Researcher: The target is Protein required for attachment to host cells, from Caballeronia: MTAITWVLAADSSRARIFETRGLTLDLQQVEDIRNPAVRAADSTDKDRESFARSVAAFLEESRLRHRFDRLRLAVESSFLDVLDEHLSSETRKLVYEKRSNDASSIDTQDARHARR

The starting nanobody, numbered sequentially along its chain, is: QVQLQESGGGLVQPGGSLRLSCAASGSISGYTLLGWYRQAPGKQREQVATILMAFFTLYADSVKGRFTISRDNAKNTVYLQMNSLKPEDTAVYYCNAKRYYGPRVVESSWGQGTQVTVSS

Folding the sequences together gives this model.
């Protein structure tokens, strides 16, 4: 009846998961996962990869338990690259690929140029 | 807990535009969800637009393509740009900010509301 959507909001320090049903915007946080290696400014690439692997494992376990039907990624871009290497193919198939036209047209071009 | 104050409401003709502002008494950077809700007389309050983590936006189907939520961290302010307004958009509009202290512990702050009336 009503699809369950998860939104993963994450960077290399923290991954939070929000849940909503159907077309409602009523997001509720269901998970708050912190990278245990991030206490000081000295976290390493290995710590980032280890965290991405743990987040991906959590998503795969949750997929196997049928906890969500669709997944949206609101992930900081450098962490997204690392996370993407560890997502299962089955989890990737559930990723919602389109954002609203308003957000897409504004965010895509300016965000990349703002970093340069 | 942050204090929120909406402004920018008023009377506008169908097809017109309004920009709502929500000024916060302090930093909004720590708030996970910032959003606009509305409530028409005799109806339940409904969510209109949401920003998750400063950049991920969601909209109700009834306003997609017409409304845009945004934020200005320097001014601790959230905006709702409303274009192509319809009589059905008539409501009191409320700003909301949510912060999570743990998996299930949420702090939710509401503004007082601003009236938007779309009428010929």
């Amino acid at each position: 009846m009503t699809a369950i959507t998860w939104v993963l909001a994450a960077d290399s320090s923290r991954a939070r998961i929000f849940e909503t049903r159907g077309l409602t915007l009523d997001l509720q946080q269901v998970e708050d996962i912190r990278n245990p290696a991030v206490r000081a400014a000295d976290s390493t690439d290995k710590d980032r990869e280890s965290f991405a692997r743990s987040v991906a494992a959590f998503l795969e376990e949750s997929r196997l338990r049928h906890r969500f039907d669709r997944l949206r990624l609101a992930v900081e871009s450098s962490f997204l690259d690392v996370l993407d290497e560890h997502l299962s193919s089955e989890t990737r198939k559930l990723v919602y690929e389109k954002r609203s036209n308003d957000a897409s047209s504004i965010d895509t071009q300016d965000a990349r140029h703002a970093r340069r | 807990q942050v204090q929120l104050q909406e402004s920018g409401g008023g009377l506008v003709q169908p097809g017109g535009s309004l920009r709502l502002s929500c000024a916060a008494s302090g930093s909004i950077s720590g708030y996970t969800l910032l959003g606009w809700y509305r409530q028409a007389p005799g109806k339940q309050r409904e969510q209109v637009a949401t920003i998750l983590m400063a950049f991920f936006t969601l909209y109700a189907d009834s306003v997609k393509g017409r409304f845009t939520i945004s934020r200005d961290n320097a001014k601790n302010t959230v905006y709702l740009q409303m274009n192509s307004l319809k009589p059905e958009d008539t409501a009191v509009y409320y700003c909301n900010a949510k912060r999570y202290y743990g998996p299930r512990v949420v702090e939710s702050s509401w503004g007082q509301g601003t009236q938007v009336t779309v009428s010929s």

Modeller: All structures and binding effects here are predictions, not measurements.

Researcher: What does Leu33→His/Tyr100→Arg do to the binder?

Modeller: Predicted affinity falls sharply. In the parent, Leu33 in CDR1 rests against target Leu27, while Tyr100 in CDR3 lies against target Gln29 and hydrogen-bonds to its backbone. The variant has no reliable pose, so I can only infer that more polar side chains suit this patch poorly.

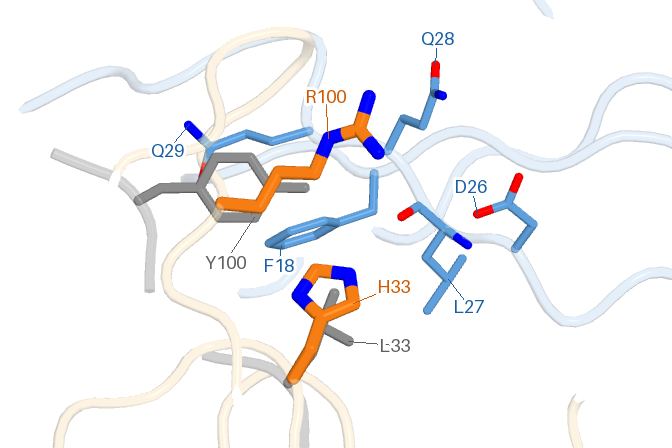
Tyr100→Arg/Leu33→His overlaid on the parent's pose, with old side chains gray, new ones orange, and target residues, including Leu27 and Gln29, blue. Only one of the repeated predictions is pictured each time, with dashes for its possible hydrogen bonds; the discussion ignores those that don't recur across predictions.

Researcher: And Met53→Phe/Phe56→Gln/Pro103→Asn?

Modeller: Predicted binding is much weaker, and the binder's placement is uncertain. The parent's Met53 touches target Arg16, Phe56 covers target Arg72 and Ala74, and Pro103 makes a backbone hydrogen bond to target Gln29. Losing a nonpolar ring or proline's rigidity could contribute.

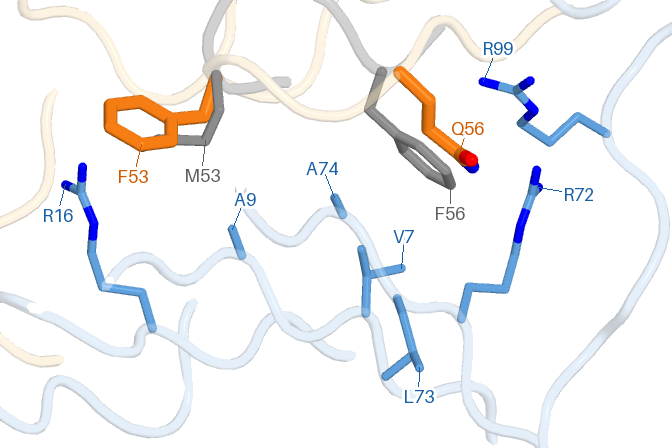
Phe56→Gln/Met53→Phe overlaid on the parent's pose, near target Arg16, Arg72 and Ala74.

Researcher: What about Leu58→His/Tyr59→Met/Pro103→Thr?

Modeller: This is predicted to be very harmful. In the parent's CDR2, Leu58 meets target Leu27 and Tyr59 grazes target Leu25. Histidine may be a poor partner for leucine, but no dependable pose emerges to show it.

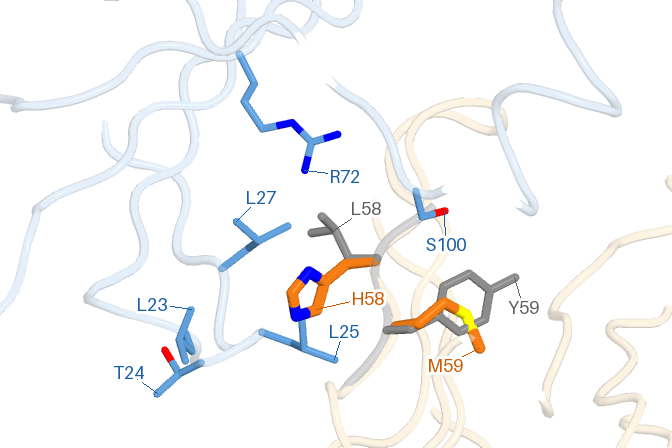
Leu58→His/Tyr59→Met overlaid on the parent's pose, near target Leu25 and Leu27.

Researcher: How does Leu33→Trp/Tyr100→His fare?

Modeller: Predicted affinity decreases greatly. The new contacts are unresolved. Tryptophan might crowd target Leu27, and the shorter histidine might miss tyrosine's bond to target Gln29.

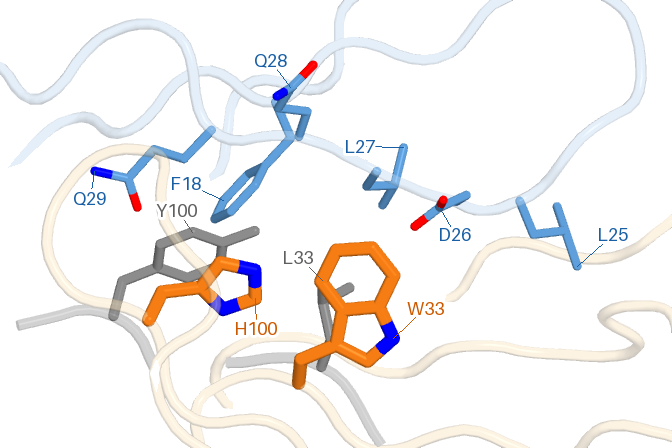
Tyr100→His/Leu33→Trp beside target Phe18, Leu27 and Gln29.

Researcher: And Leu58→Ile/Tyr100→Ala/Pro103→Glu?

Modeller: These mutations are expected to reduce affinity severely. Alanine removes the ring that lies on target Gln29, glutamate may loosen the loop bonded to it, and isoleucine changes the shape facing target Leu27. No trustworthy pose is available to help separate these effects.

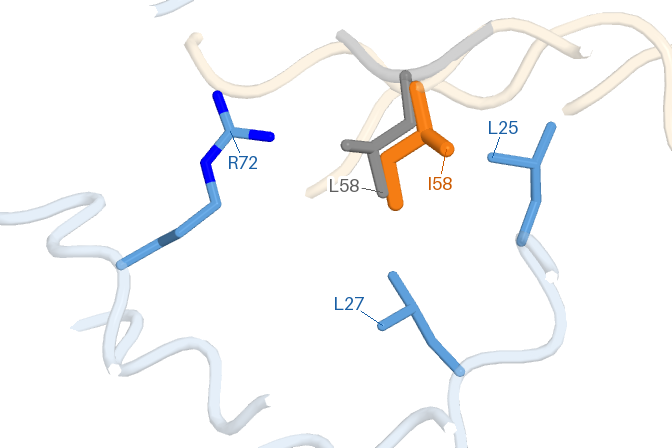
Leu58→Ile overlaid on the parent's pose, near target Leu25, Leu27 and Arg72.

Researcher: What happens with Leu52→Phe/Tyr59→Arg/Tyr100→Arg?

Modeller: Predicted binding is far weaker, with no settled pose. The parent's Leu52, in CDR2, sits against target Phe18, where a larger ring may not fit. Tyr100's ring is also lost again.

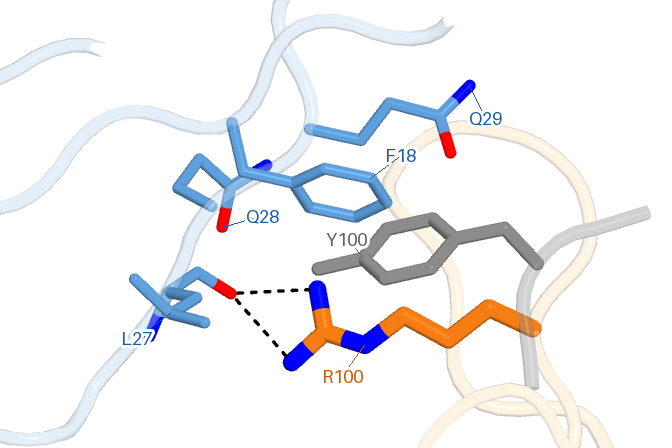
Tyr100→Arg beside target Gln28 and Gln29.

Researcher: And Leu52→Met/Phe55→Tyr/Phe56→Val?

Modeller: Predicted affinity falls. The parent's Leu52 contacts target Phe18, and both phenylalanines touch target Ala74. Reshaping all three may disturb this nonpolar face, though the variant cannot be placed reliably.

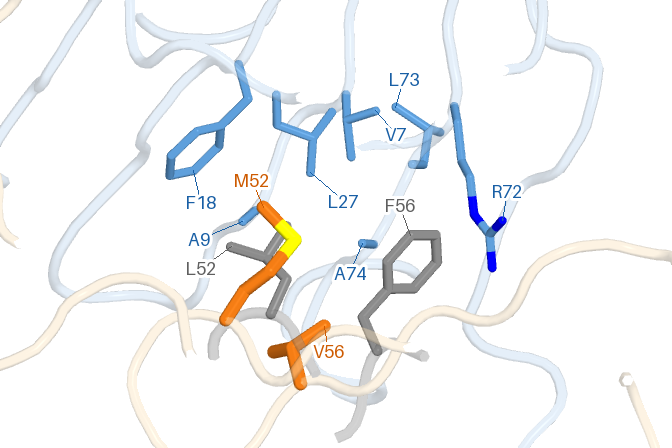
Leu52→Met/Phe56→Val beside target Phe18, Arg72 and Ala74.

Researcher: What about Leu52→Phe/Phe56→Leu/Tyr59→Phe?

Modeller: Predicted affinity decreases steeply, and the pose is unclear. The side chains that faced target Phe18, Arg72 and Ala74 stay nonpolar, which suggests that shape matters as well as hydrophobicity.

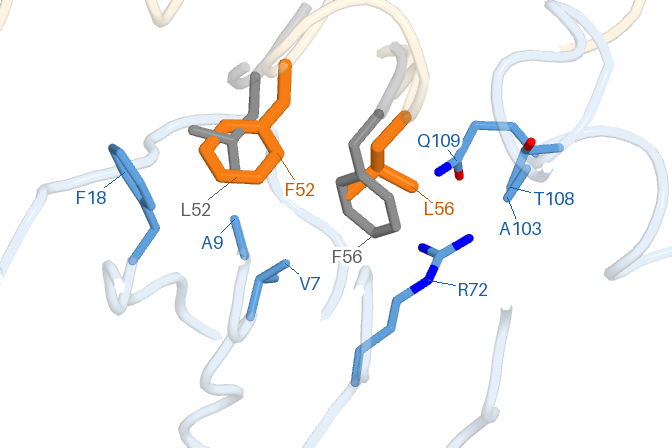
Leu52→Phe/Phe56→Leu beside target Val7, Phe18 and Arg72.

Researcher: And Thr32→Ser/Tyr59→Pro/Tyr100→Leu?

Modeller: The combination is predicted to be very harmful. The parent's Thr32 hydrogen-bonds to target Arg16 and touches target Phe18. Serine offers less surface, proline may distort the binder's backbone, and leucine cannot make tyrosine's hydrogen bond. Without a credible pose, these remain inferences.

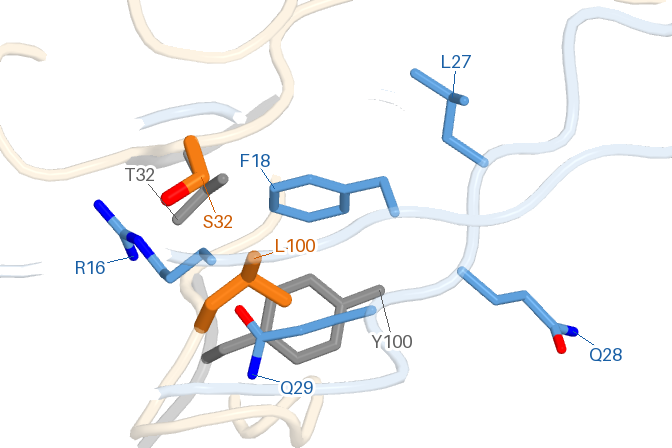
Tyr100→Leu/Thr32→Ser overlaid on the parent's pose, near target Arg16, Phe18 and Gln29.

Researcher: How does Leu33→Ile/Phe55→Tyr fare?

Modeller: Predicted affinity rises, and this variant becomes the parent. Ile33 keeps target Leu27 and adds target Phe18, perhaps because its branching fits that nonpolar pair, while Tyr55 stays against target Ala74. The binder shifts, so its Thr50 bonds to the backbone of target Leu25, Thr32 loses its bond to target Arg16, and Phe56 leaves target Ala74. Neither mutation can take sole credit.

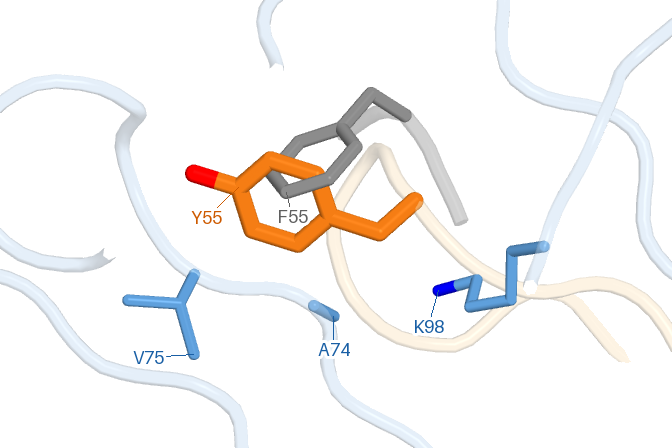
Phe55→Tyr beside target Ala74, Val75 and Lys98.

Researcher: And Leu58→Gln/Pro103→Thr/Arg104→Asn?

Modeller: Predicted binding is much weaker, with the new contacts undetermined. The parent's Leu58 meets target Leu25 and Leu27, probably poor company for glutamine. Its Arg104 sits near the like-charged target Arg67 but also bonds to the backbone of target Val30, so replacing it may remove an attraction along with a repulsion.

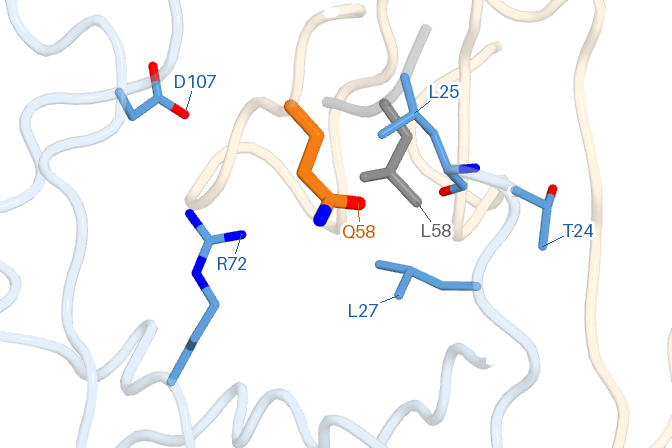
Leu58→Gln beside target Leu25 and Leu27.

Researcher: What about Met53→Leu/Tyr55→Ile/Phe56→Val?

Modeller: Together they are expected to enhance affinity, and all are carried forward. In a shifted pose, Leu53 keeps target Arg16 and adds target Ile106, while Ile55 trades target Ala74 for target Asn101, Ser105 and Ile106. Val56 only brushes target Val7 and Arg72, which phenylalanine covered. The new packing, plus Thr32's restored bond to target Arg16, may outweigh that loss.

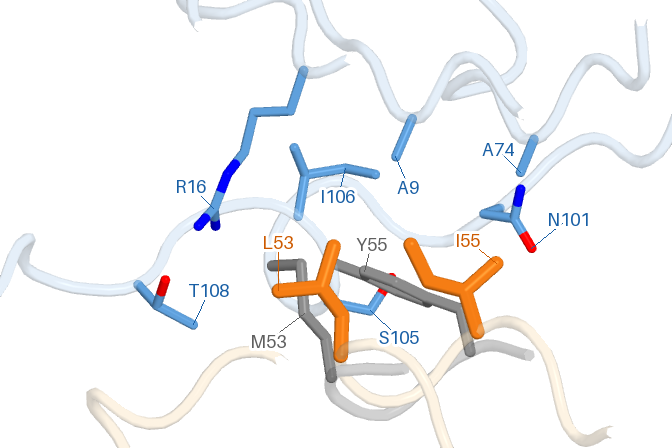
Tyr55→Ile/Met53→Leu near target Arg16, Asn101 and Ile106, with the old binder overlaid on the new pose.

Researcher: And Tyr31→Lys/Arg99→Ser?

Modeller: Predicted affinity decreases. Binder position 31 has no steady contact before or after, and Ser99 loses only a glancing touch on target Gln109, so direct contacts explain little. Elsewhere, Tyr100 gains target Gln28, but its bond to target Gln29 goes, as do Thr32's bond to target Arg16 and Ile33's contact with target Phe18.

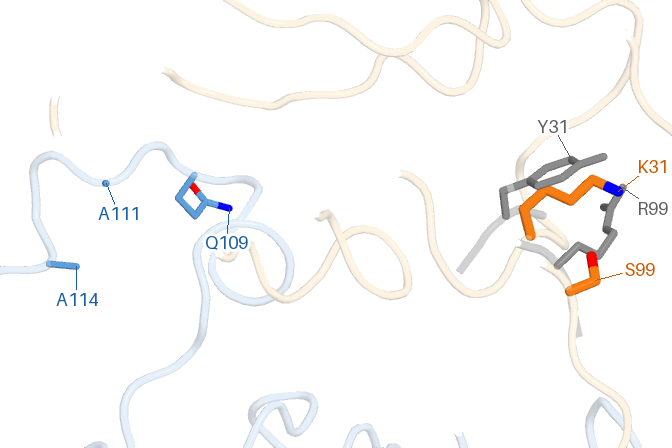
Arg99→Ser/Tyr31→Lys with target Gln109, Ala111 and Ala114.

Researcher: What happens with Thr50→Gly/Tyr100→Ile?

Modeller: Predicted affinity falls a long way. Gly50 loses light contacts with target Leu25 and Leu27. Ile100, lacking ring and hydroxyl, merely skims target Arg16 and Gln29. The binder moves, gaining contacts with target Val7 and Arg72 that apparently cannot repay the loss of Ile33's packing on target Phe18 and the hydrogen bonds from Thr32, Tyr100 and Pro103.

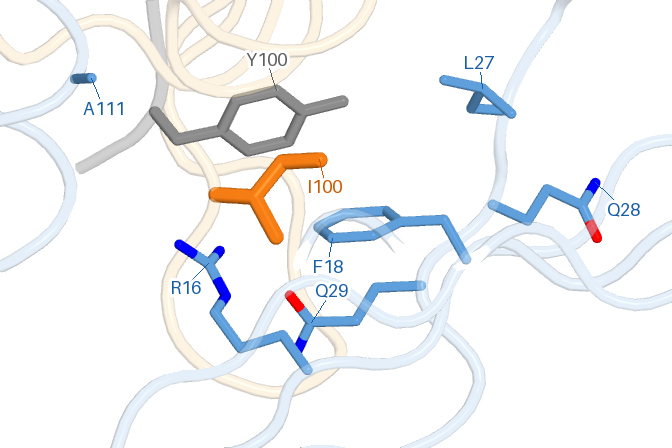
Tyr100→Ile beside target Arg16 and Gln29.

Researcher: And Ile55→Tyr/Val105→Leu/Ser108→Glu?

Modeller: Predicted binding is weaker. Tyr55 keeps target Ile106 and swaps target Asn101 and Ser105 for Ala103. Binder positions 105 and 108 make no steady contact in either design. The pose shifts, adding packing on target Gln28, Val30 and Ala74 but breaking the bonds from Thr32 to target Arg16 and from Tyr100 and Pro103 to target Gln29.

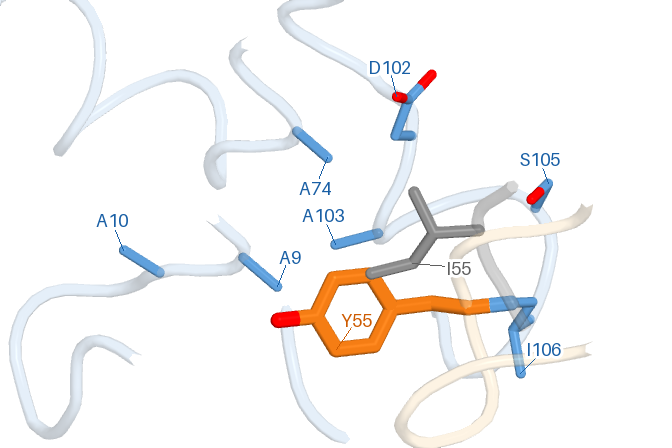
Ile55→Tyr beside target Ala103, Ser105 and Ile106.

Researcher: How about Ile55→Asn/Leu58→Trp?

Modeller: This pair is expected to reduce affinity greatly, and it yields no convincing pose. Asparagine may suit target Ile106 less than isoleucine does, and tryptophan may be too bulky against target Leu25 and Leu27.

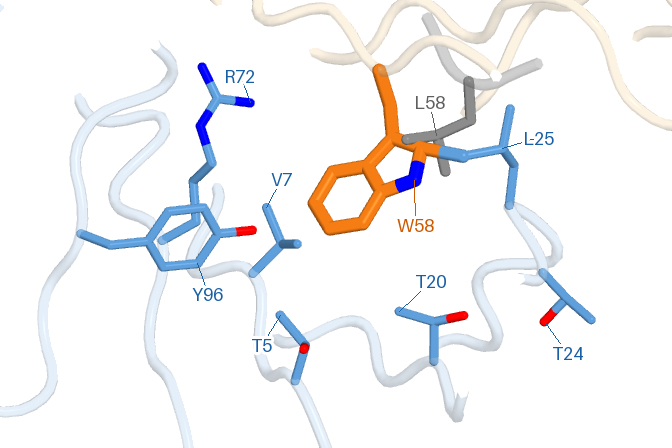
Leu58→Trp beside target Val7, Leu25 and Arg72.

Researcher: And Leu34→Met/Ile55→Tyr/Val105→Leu?

Modeller: Predicted affinity increases, making this the parent. None of the new side chains steadily touches the target, so their contacts do not explain it. As the pose shifts, Thr32 switches its bond from target Arg16 to Gln29, Ile33 adds target Gln28, and Leu52 adds target Val7. Tyr100 and Pro103 lose their bonds to target Gln29, which therefore seem dispensable. Against the earlier variant sharing Tyr55 and Leu105, the difference could come from gaining Met34, avoiding Glu108, or both.

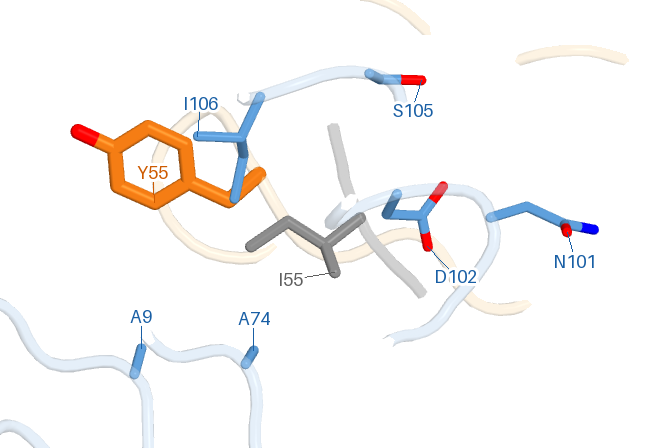
Ile55→Tyr with target Asn101, Ser105 and Ile106.

Researcher: What about Tyr100→Lys/Pro103→Tyr?

Modeller: Predicted binding is far weaker. Lys100 keeps target Gln29 but loses Gln28, and Tyr103 gives up proline's contact with target Val30. The shifted binder gains a salt bridge from Lys98 to target Asp26 and contacts with target Arg72 and Ala74. These seem too little, since Thr32 also loses its bond to target Gln29 and Ile33 leaves target Phe18 and Gln28.

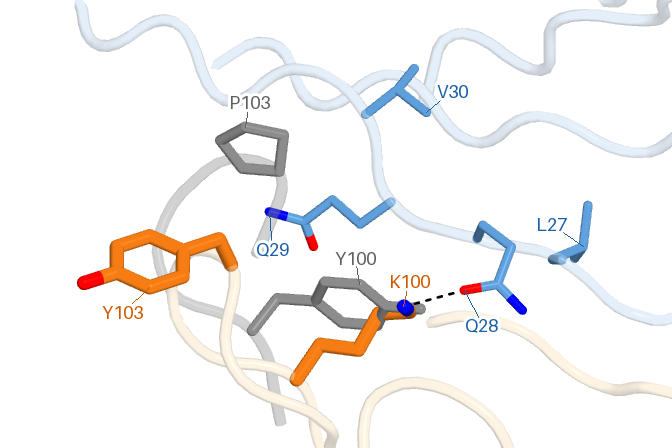
Tyr100→Lys/Pro103→Tyr with target Gln28, Gln29 and Val30.

Researcher: Which design is best overall?

Modeller: The one carrying Leu33→Ile/Leu34→Met/Met53→Leu/Phe55→Tyr/Phe56→Val/Val105→Leu, whose predicted binding is far stronger than the starting nanobody's: QVQLQESGGGLVQPGGSLRLSCAASGSISGYTIMGWYRQAPGKQREQVATILLAYVTLYADSVKGRFTISRDNAKNTVYLQMNSLKPEDTAVYYCNAKRYYGPRLVESSWGQGTQVTVSS

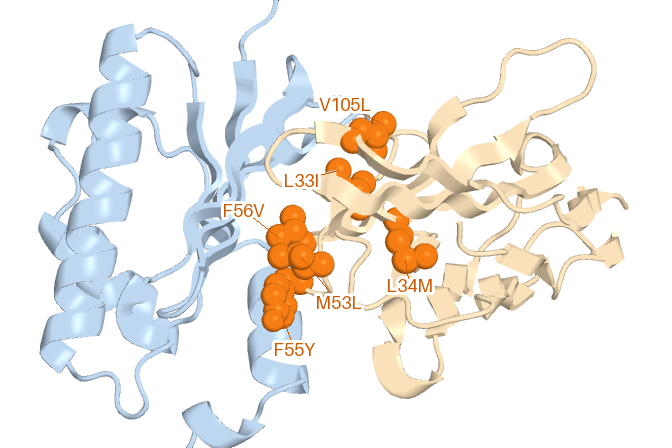
The final complex, with the target pale blue, the binder pale orange and side chains that differ from the start as orange spheres.

Researcher: What does this target want from a binder?

Modeller: The predictions favor medium-sized aliphatic side chains around target Phe18 and Leu27, supplied by the binder's Ile33, Leu52, Leu53 and Leu58. Hydrogen bonds border that patch: binder Gln47, in the framework, reaches the backbone of target Leu25 and Asp26, Thr50 that of target Leu25, and Thr32 and the Gly102 backbone engage target Gln29. They also favor keeping the binder's Tyr100 ring over target Gln28 and Gln29, and its Pro103 against target Val30. Binder position 55 accepts tyrosine or isoleucine depending on context, and 56 can be small.

They argue against replacing Leu52, Leu58, Tyr100 or Pro103, or putting histidine or tryptophan at 33. Every such variant has lower predicted affinity, although each carries several mutations, so no single one is shown to be responsible.